Scientist: The target is archaeal large ribosomal subunit protein eL31: MSEAKPVEERIYTVPLGRAWTAPKYRRAEKALSVLRAFVERHMKPASIVIDPRVNEAVWKRGIQKPPRRIRVRLSRDEDGAVTVALAEEAGS

The starting minibinder is: EKSLRELAKEFIRDVLEEAERRPVSGDPREVNRFFWEVLKEFQKKNGLSETLALRIFNLVWDEFIYFYRRNRGGDLFFFVYYFLSQ

Structure prediction before any mutation:
Amino acid sequence: MSEAKPVEERIYTVPLGRAWTAPKYRRAEKALSVLRAFVERHMKPASIVIDPRVNEAVWKRGIQKPPRRIRVRLSRDEDGAVTVALAEEAGS
Amino acid sequence: EKSLRELAKEFIRDVLEEAERRPVSGDPREVNRFFWEVLKEFQKKNGLSETLALRIFNLVWDEFIYFYRRNRGGDLFFFVYYFLSQ
């Protein structure tokens, strides 16, 4: 098994409302961009990887209706890669 | 040692094989789930770490969304051909 434990984990509720200022056909893509920028500011990662379930949550209502915020778990491994996953507790 | 792009092409070949067996629309929501299902099998058979599998997924997904946006829609087979030709 090559599953490494994270060196650092943080849970954030990330505001994605700025994505709604983008043209409607770009909103879901913009939401992921906003999320990546948030991670860069708060975790200063060497790299960012997005769990497919985060994609699913962002695209759930189609390209025009990303969520206004998303609750994520940010986990840094020993190489400095930050994985963005949905928080285990899916409540807000 | 294979590059991330070479691994991604291997993954995309598995995507093509599965897509020939069952229909998948080019809707990003269906494509996301379809890629993830194929990725889990690809990861298992190649013994890939979770992080490397996610890196492969992220590379492929970003290119699919770029392709989808430029073409005002997606056709999974056209995307596969595009990706493999690079």

Colleague: Every structure and binding outcome here is a prediction, with no experimental measurement behind it.

Scientist: If you try P28E, R33T and N58H in the binder, what do you anticipate for binding?

Colleague: A large predicted decline. Originally, binder Pro28 in helix 2 rests against target Trp59, while binder Asn58 in helix 3 touches target Val49 and Ile50 and hydrogen-bonds to the latter's backbone. Binder Arg33 has no steady partner. The variant has no reliable bound arrangement, and no single change can be blamed.

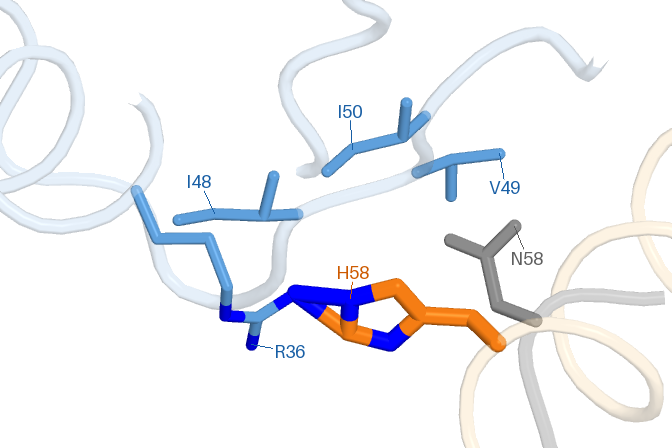
N58H near target Arg36, Ile48, Val49 and Ile50, with the old side chain gray, the new one orange and target residues blue. Each close-up shows one of several predicted models, with close polar atoms joined by dashes; a bond that most other predictions lack is treated as absent in the text.

Scientist: Does combining N58L, I65Q and R69Y raise, lower or preserve binding?

Colleague: It lowers predicted binding sharply, leaving the binder's placement uncertain. Leucine's side chain cannot supply binder Asn58's hydrogen bond. Further along helix 3, the changes also endanger Ile65's packing against target Glu29 and Trp59, and Arg69's salt bridge to that glutamate. Any of these could contribute.

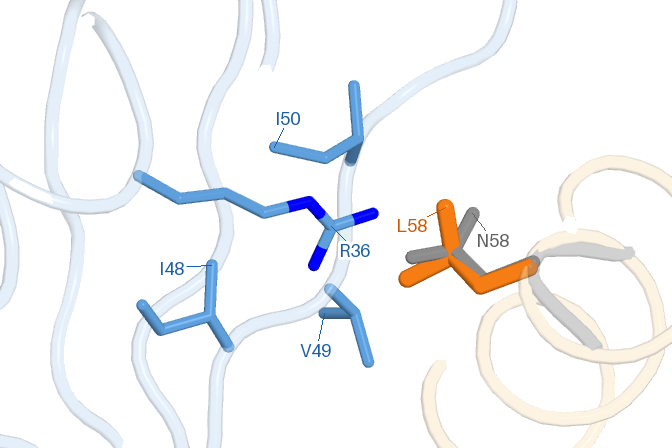
N58L, laid onto the earlier design's pose, near target Arg36, Ile48, Val49 and Ile50.

Scientist: Can P28A alone be regarded as beneficial?

Colleague: No, it is predicted to be strongly detrimental. Without proline's ring against target Trp59, no convincing complex emerges. Alanine probably offers too little packing surface or local rigidity.

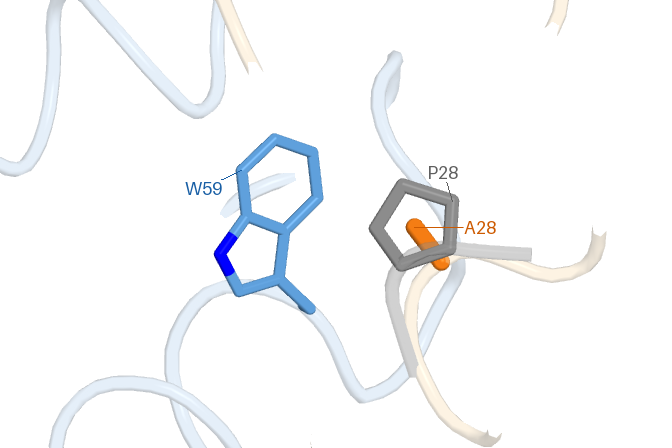
P28A beside target Trp59.

Scientist: If R29G is the only difference from the best design so far, does binding stay the same?

Colleague: No, it is expected to decrease. Binder Arg29 lies against target Trp59 and Lys60, whereas the glycine variant cannot be placed reliably. Removing the side chain likely costs packing and may loosen helix 2.

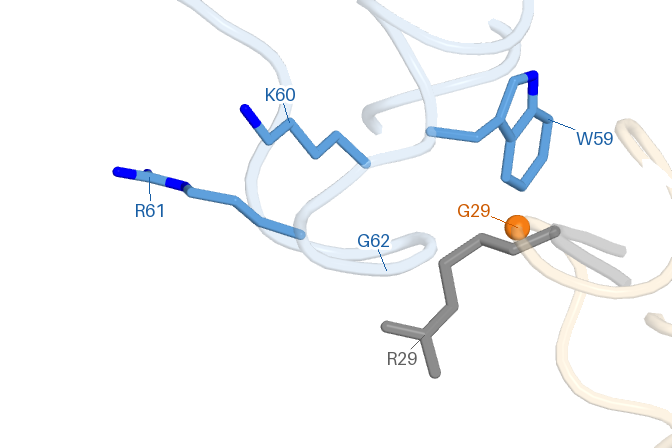
R29G near target Trp59, Lys60, Arg61 and Gly62.

Scientist: Is the E50K variant likely to gain or lose affinity?

Colleague: It is predicted to gain, and becomes the best design so far. Binder Glu50 in helix 3 has no steady contact, and lysine only grazes target Met1. The charge reversal may suit nearby acidic residues, but the contacts don't explain the gain.

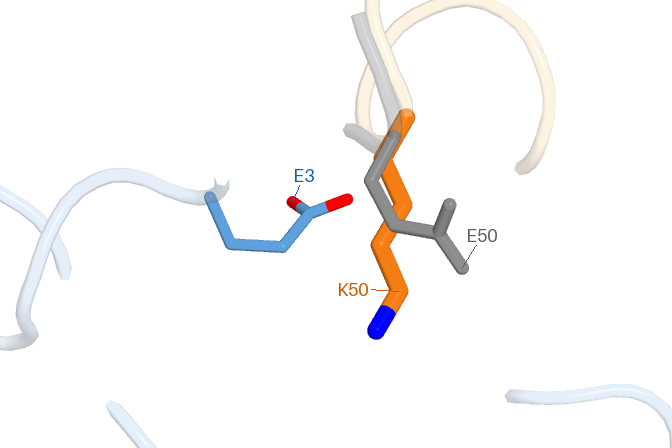
E50K near target Glu3.

Scientist: What do you anticipate from adding F57Y?

Colleague: A predicted improvement, which is carried forward. This helix 3 ring still sits against target Pro52, and its new hydroxyl hydrogen-bonds to target Asn55. That seems to outweigh two losses: binder Asn32's bond to the same asparagine, and binder Arg72's contact with target Tyr25.

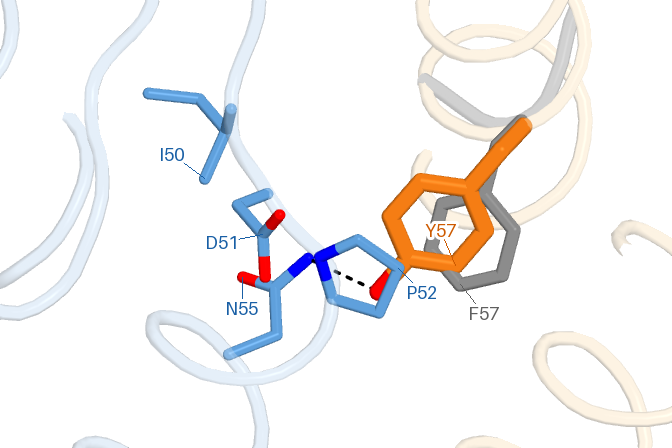
F57Y near target Ile50, Asp51, Pro52 and Asn55.

Scientist: Does W61F raise, lower or preserve binding?

Colleague: It lowers predicted binding. Either ring on helix 3 meets target Asn55 and Trp59, but with phenylalanine, binder Pro28 loses its contact with target Trp59. The smaller ring may alter the surrounding packing in this design.

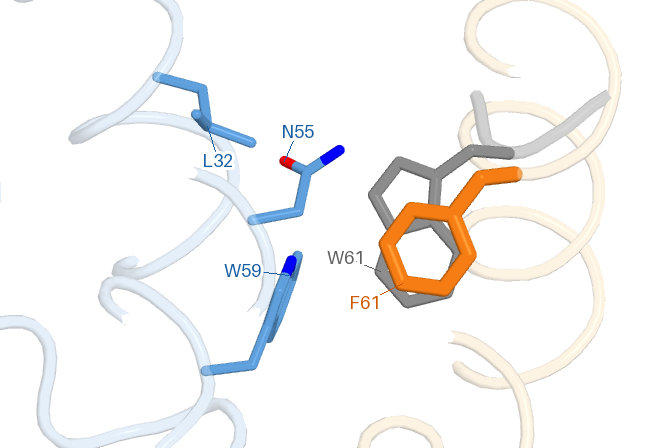
W61F near target Leu32, Asn55 and Trp59.

Scientist: Is I65K beneficial for engaging the target?

Colleague: No, it is modelled as highly detrimental. Binder Ile65 touches target Glu29 and Trp59; lysine keeps only the tryptophan and forms no salt bridge with the glutamate. Binder Arg69 also stops packing against target Arg26. A compact hydrophobic side chain appears to fit better here.

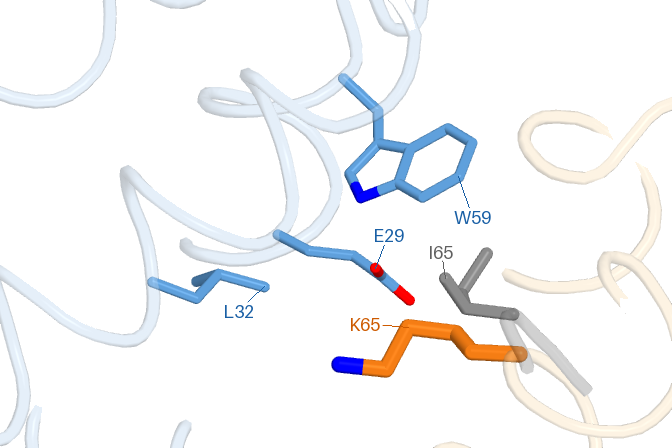
I65K near target Glu29, Leu32 and Trp59.

Scientist: With R29A and L54P as the only differences, does binding remain the same?

Colleague: No, predicted binding falls steeply, and no dependable complex emerges. Alanine removes the side chain that reaches target Trp59 and Lys60 and hydrogen-bonds to the latter's backbone. Proline replaces binder Leu54, which covers target Val49 and Pro52, and may distort helix 3. Their effects cannot be separated.

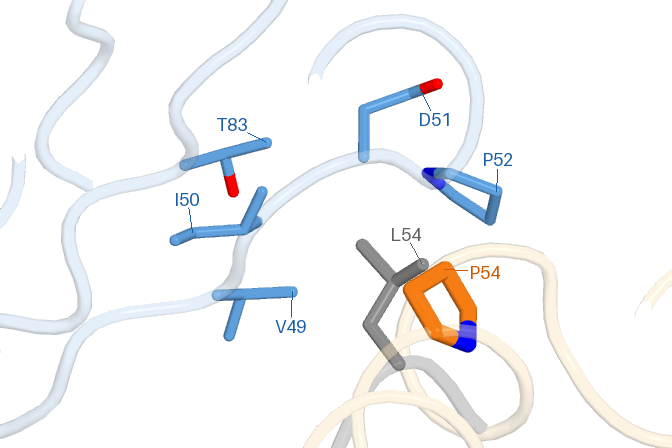
L54P near target Val49, Ile50, Asp51, Pro52 and Thr83.

Scientist: Is L54V likely to gain or lose affinity?

Colleague: It is predicted to lose a great deal, with the binder's placement again unresolved. Valine is hydrophobic but shorter, and less suited to helices. Spanning target Val49 and Pro52 probably takes leucine's reach and a well-formed helix.

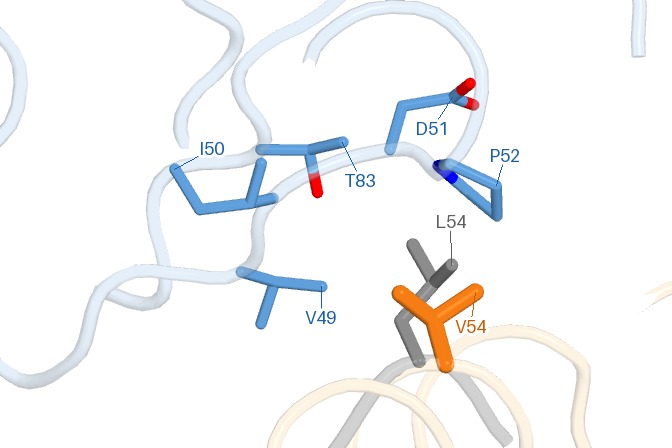
L54V near target Val49, Ile50, Asp51, Pro52 and Thr83.

Scientist: If you try R33E with R69Q, what do you expect?

Colleague: A large decline in computed binding. Binder Arg33 brushes target Glu56, while its replacement has no steady contact. Binder Gln69 hydrogen-bonds to target Glu29 but gives up the salt bridge and the contact with target Arg26, and binder Ile65 slips off that glutamate. Removing positive charge near two acidic residues may be the cost, despite a new salt bridge from binder Lys50 to target Glu3.

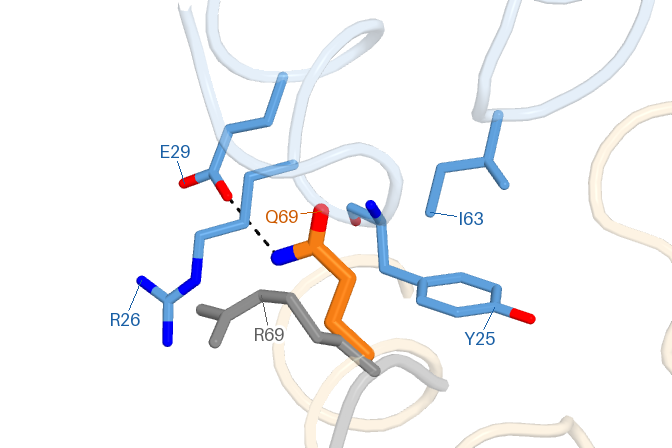
R69Q near target Tyr25, Arg26, Glu29 and Ile63.

Scientist: Do R29Y, T51V and E63T together raise, lower or preserve binding?

Colleague: They raise predicted binding, and all three are kept. Binder Tyr29 lies against target Glu56 and Lys60, replacing arginine's contacts with target Trp59 and Lys60, including the backbone bond. Binder Val51, like threonine, skims target Val49, Asp77 and Ala81, and now Thr83 too. Binder position 63 has no steady contact either way. Tyrosine's broad face may help, but its contribution isn't isolated.

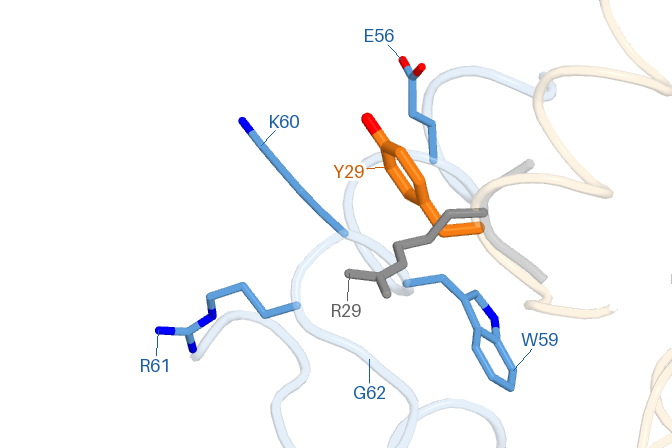
R29Y near target Glu56, Trp59 and Lys60.

Scientist: Can P28K with Y57L be regarded as beneficial?

Colleague: No, the pair is predicted to be very detrimental, with no trustworthy bound structure. Flexible, charged lysine replaces the proline against target Trp59. Leucine lacks both the ring that meets target Pro52 and the hydroxyl that bonds to target Asn55. Either loss could matter.

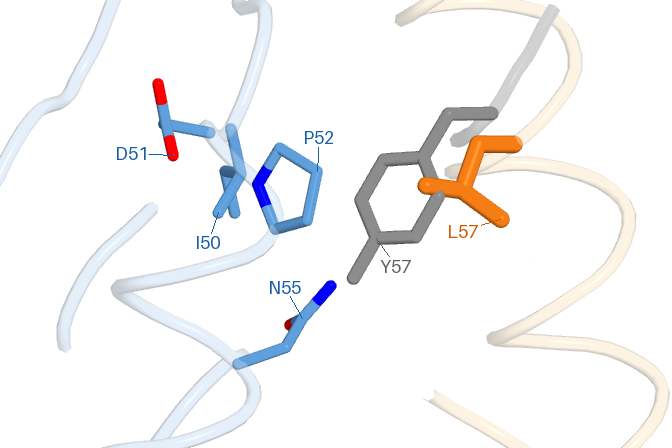
Y57L near target Ile50, Asp51, Pro52 and Asn55.

Scientist: If only W36V and R69K differ from the best design so far, is binding unchanged?

Colleague: No, it is expected to decrease. Binder Trp36 in helix 2 covers target Pro52 and Arg53, while valine reaches only the proline. Binder Lys69 preserves the salt bridge to target Glu29. Reduced reach at binder position 36 is a plausible cause, though lysine may contribute.

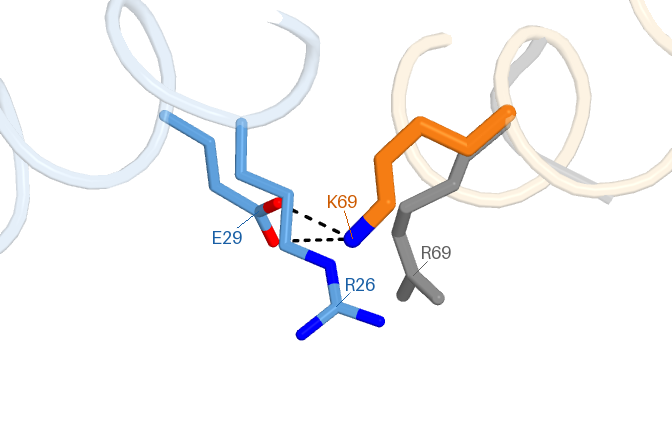
R69K near target Arg26 and Glu29.

Scientist: Is a variant with W36R and W61F likely to gain or lose affinity?

Colleague: It is predicted to gain, and both changes are kept. Binder Arg36 still covers target Pro52 and Arg53 and, despite the latter's like charge, adds a salt bridge to target Glu56. Binder Phe61 retains contact with target Asn55 and Trp59, and binder Arg55 picks up target Val49. Since W61F alone is unfavorable in an earlier design, the new bridge is a plausible explanation, but W36R is never tried alone.

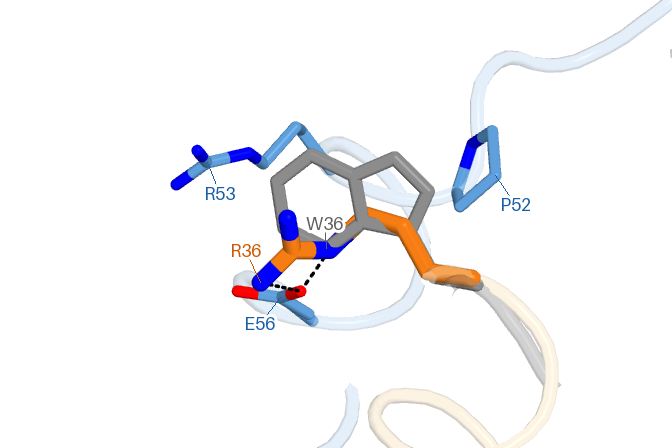
W36R near target Pro52, Arg53 and Glu56.

Scientist: What do you anticipate from R69Y by itself?

Colleague: A predicted decline. Tyrosine touches target Tyr25, Arg26, Glu29 and Ile63 and hydrogen-bonds to target Tyr25's backbone. However, target Glu29 loses both its salt bridge and its contact with binder Ile65. The charge pair seems worth more than the added surface.

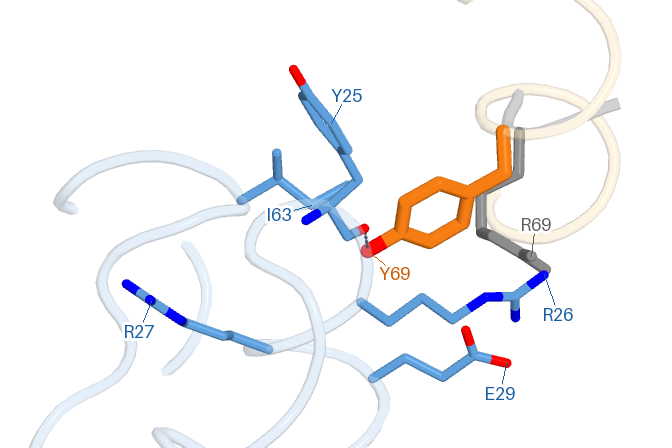
R69Y near target Tyr25, Arg26, Glu29 and Ile63.

Scientist: Does Q43A raise, lower or preserve binding?

Colleague: It roughly preserves predicted binding, and is not carried forward. Neither glutamine nor alanine at this helix 2 position makes steady contact with the target, which probably explains the indifference.

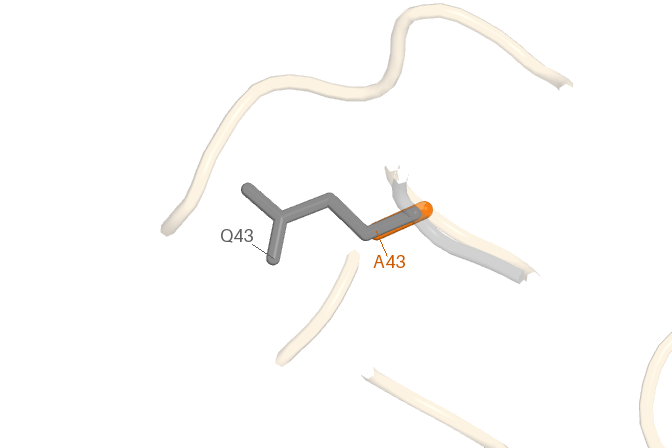
Q43A, with no target residue close enough to draw.

Scientist: Which design is best overall?

Colleague: The one carrying R29Y, W36R, E50K, T51V, F57Y, W61F and E63T. It is predicted to bind far better than the start, with a confidently modelled interface: EKSLRELAKEFIRDVLEEAERRPVSGDPYEVNRFFREVLKEFQKKNGLSKVLALRIYNLVFDTFIYFYRRNRGGDLFFFVYYFLSQ

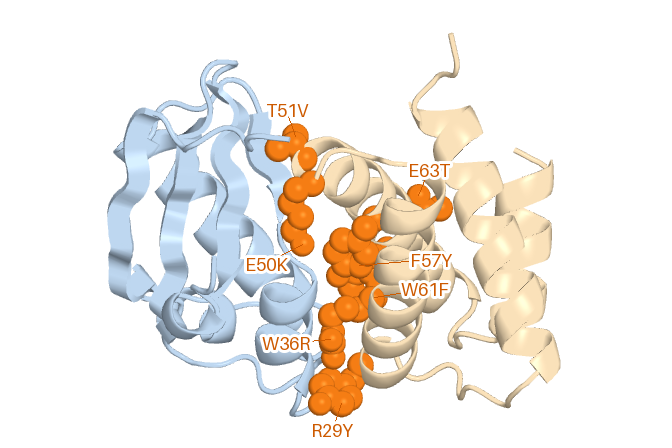
The final complex, with the target pale blue, the binder pale orange and side chains that differ from the start as orange spheres.

Scientist: What does this target want from a binder?

Colleague: The predictions favor two packing patches, served by helices 2 and 3. Around target Trp59, the binder does best with rigid Pro28, a large side chain such as Tyr29, an aromatic ring at 61 and hydrophobic Ile65. Across target Val49 and Pro52, the preference is for binder Leu54, with binder Tyr57 meeting the proline and bonding to target Asn55.

Polar contacts complete the fit. Binder Asn32 and Asn58 bond to the backbones of target Pro52 and Ile50, respectively. Long, positive side chains at binder positions 36 and 69 pair with target Glu56 and Glu29, while binder Asp62 pairs with the target's own Arg36. Binder Asn32 and Asp62 are never varied, so their importance is inferred from contacts alone.

In the binder, the predictions argue against replacing Pro28, stripping the side chain from position 29, shortening Leu54, putting lysine at 65, or trading Arg69's salt bridge for more contact surface.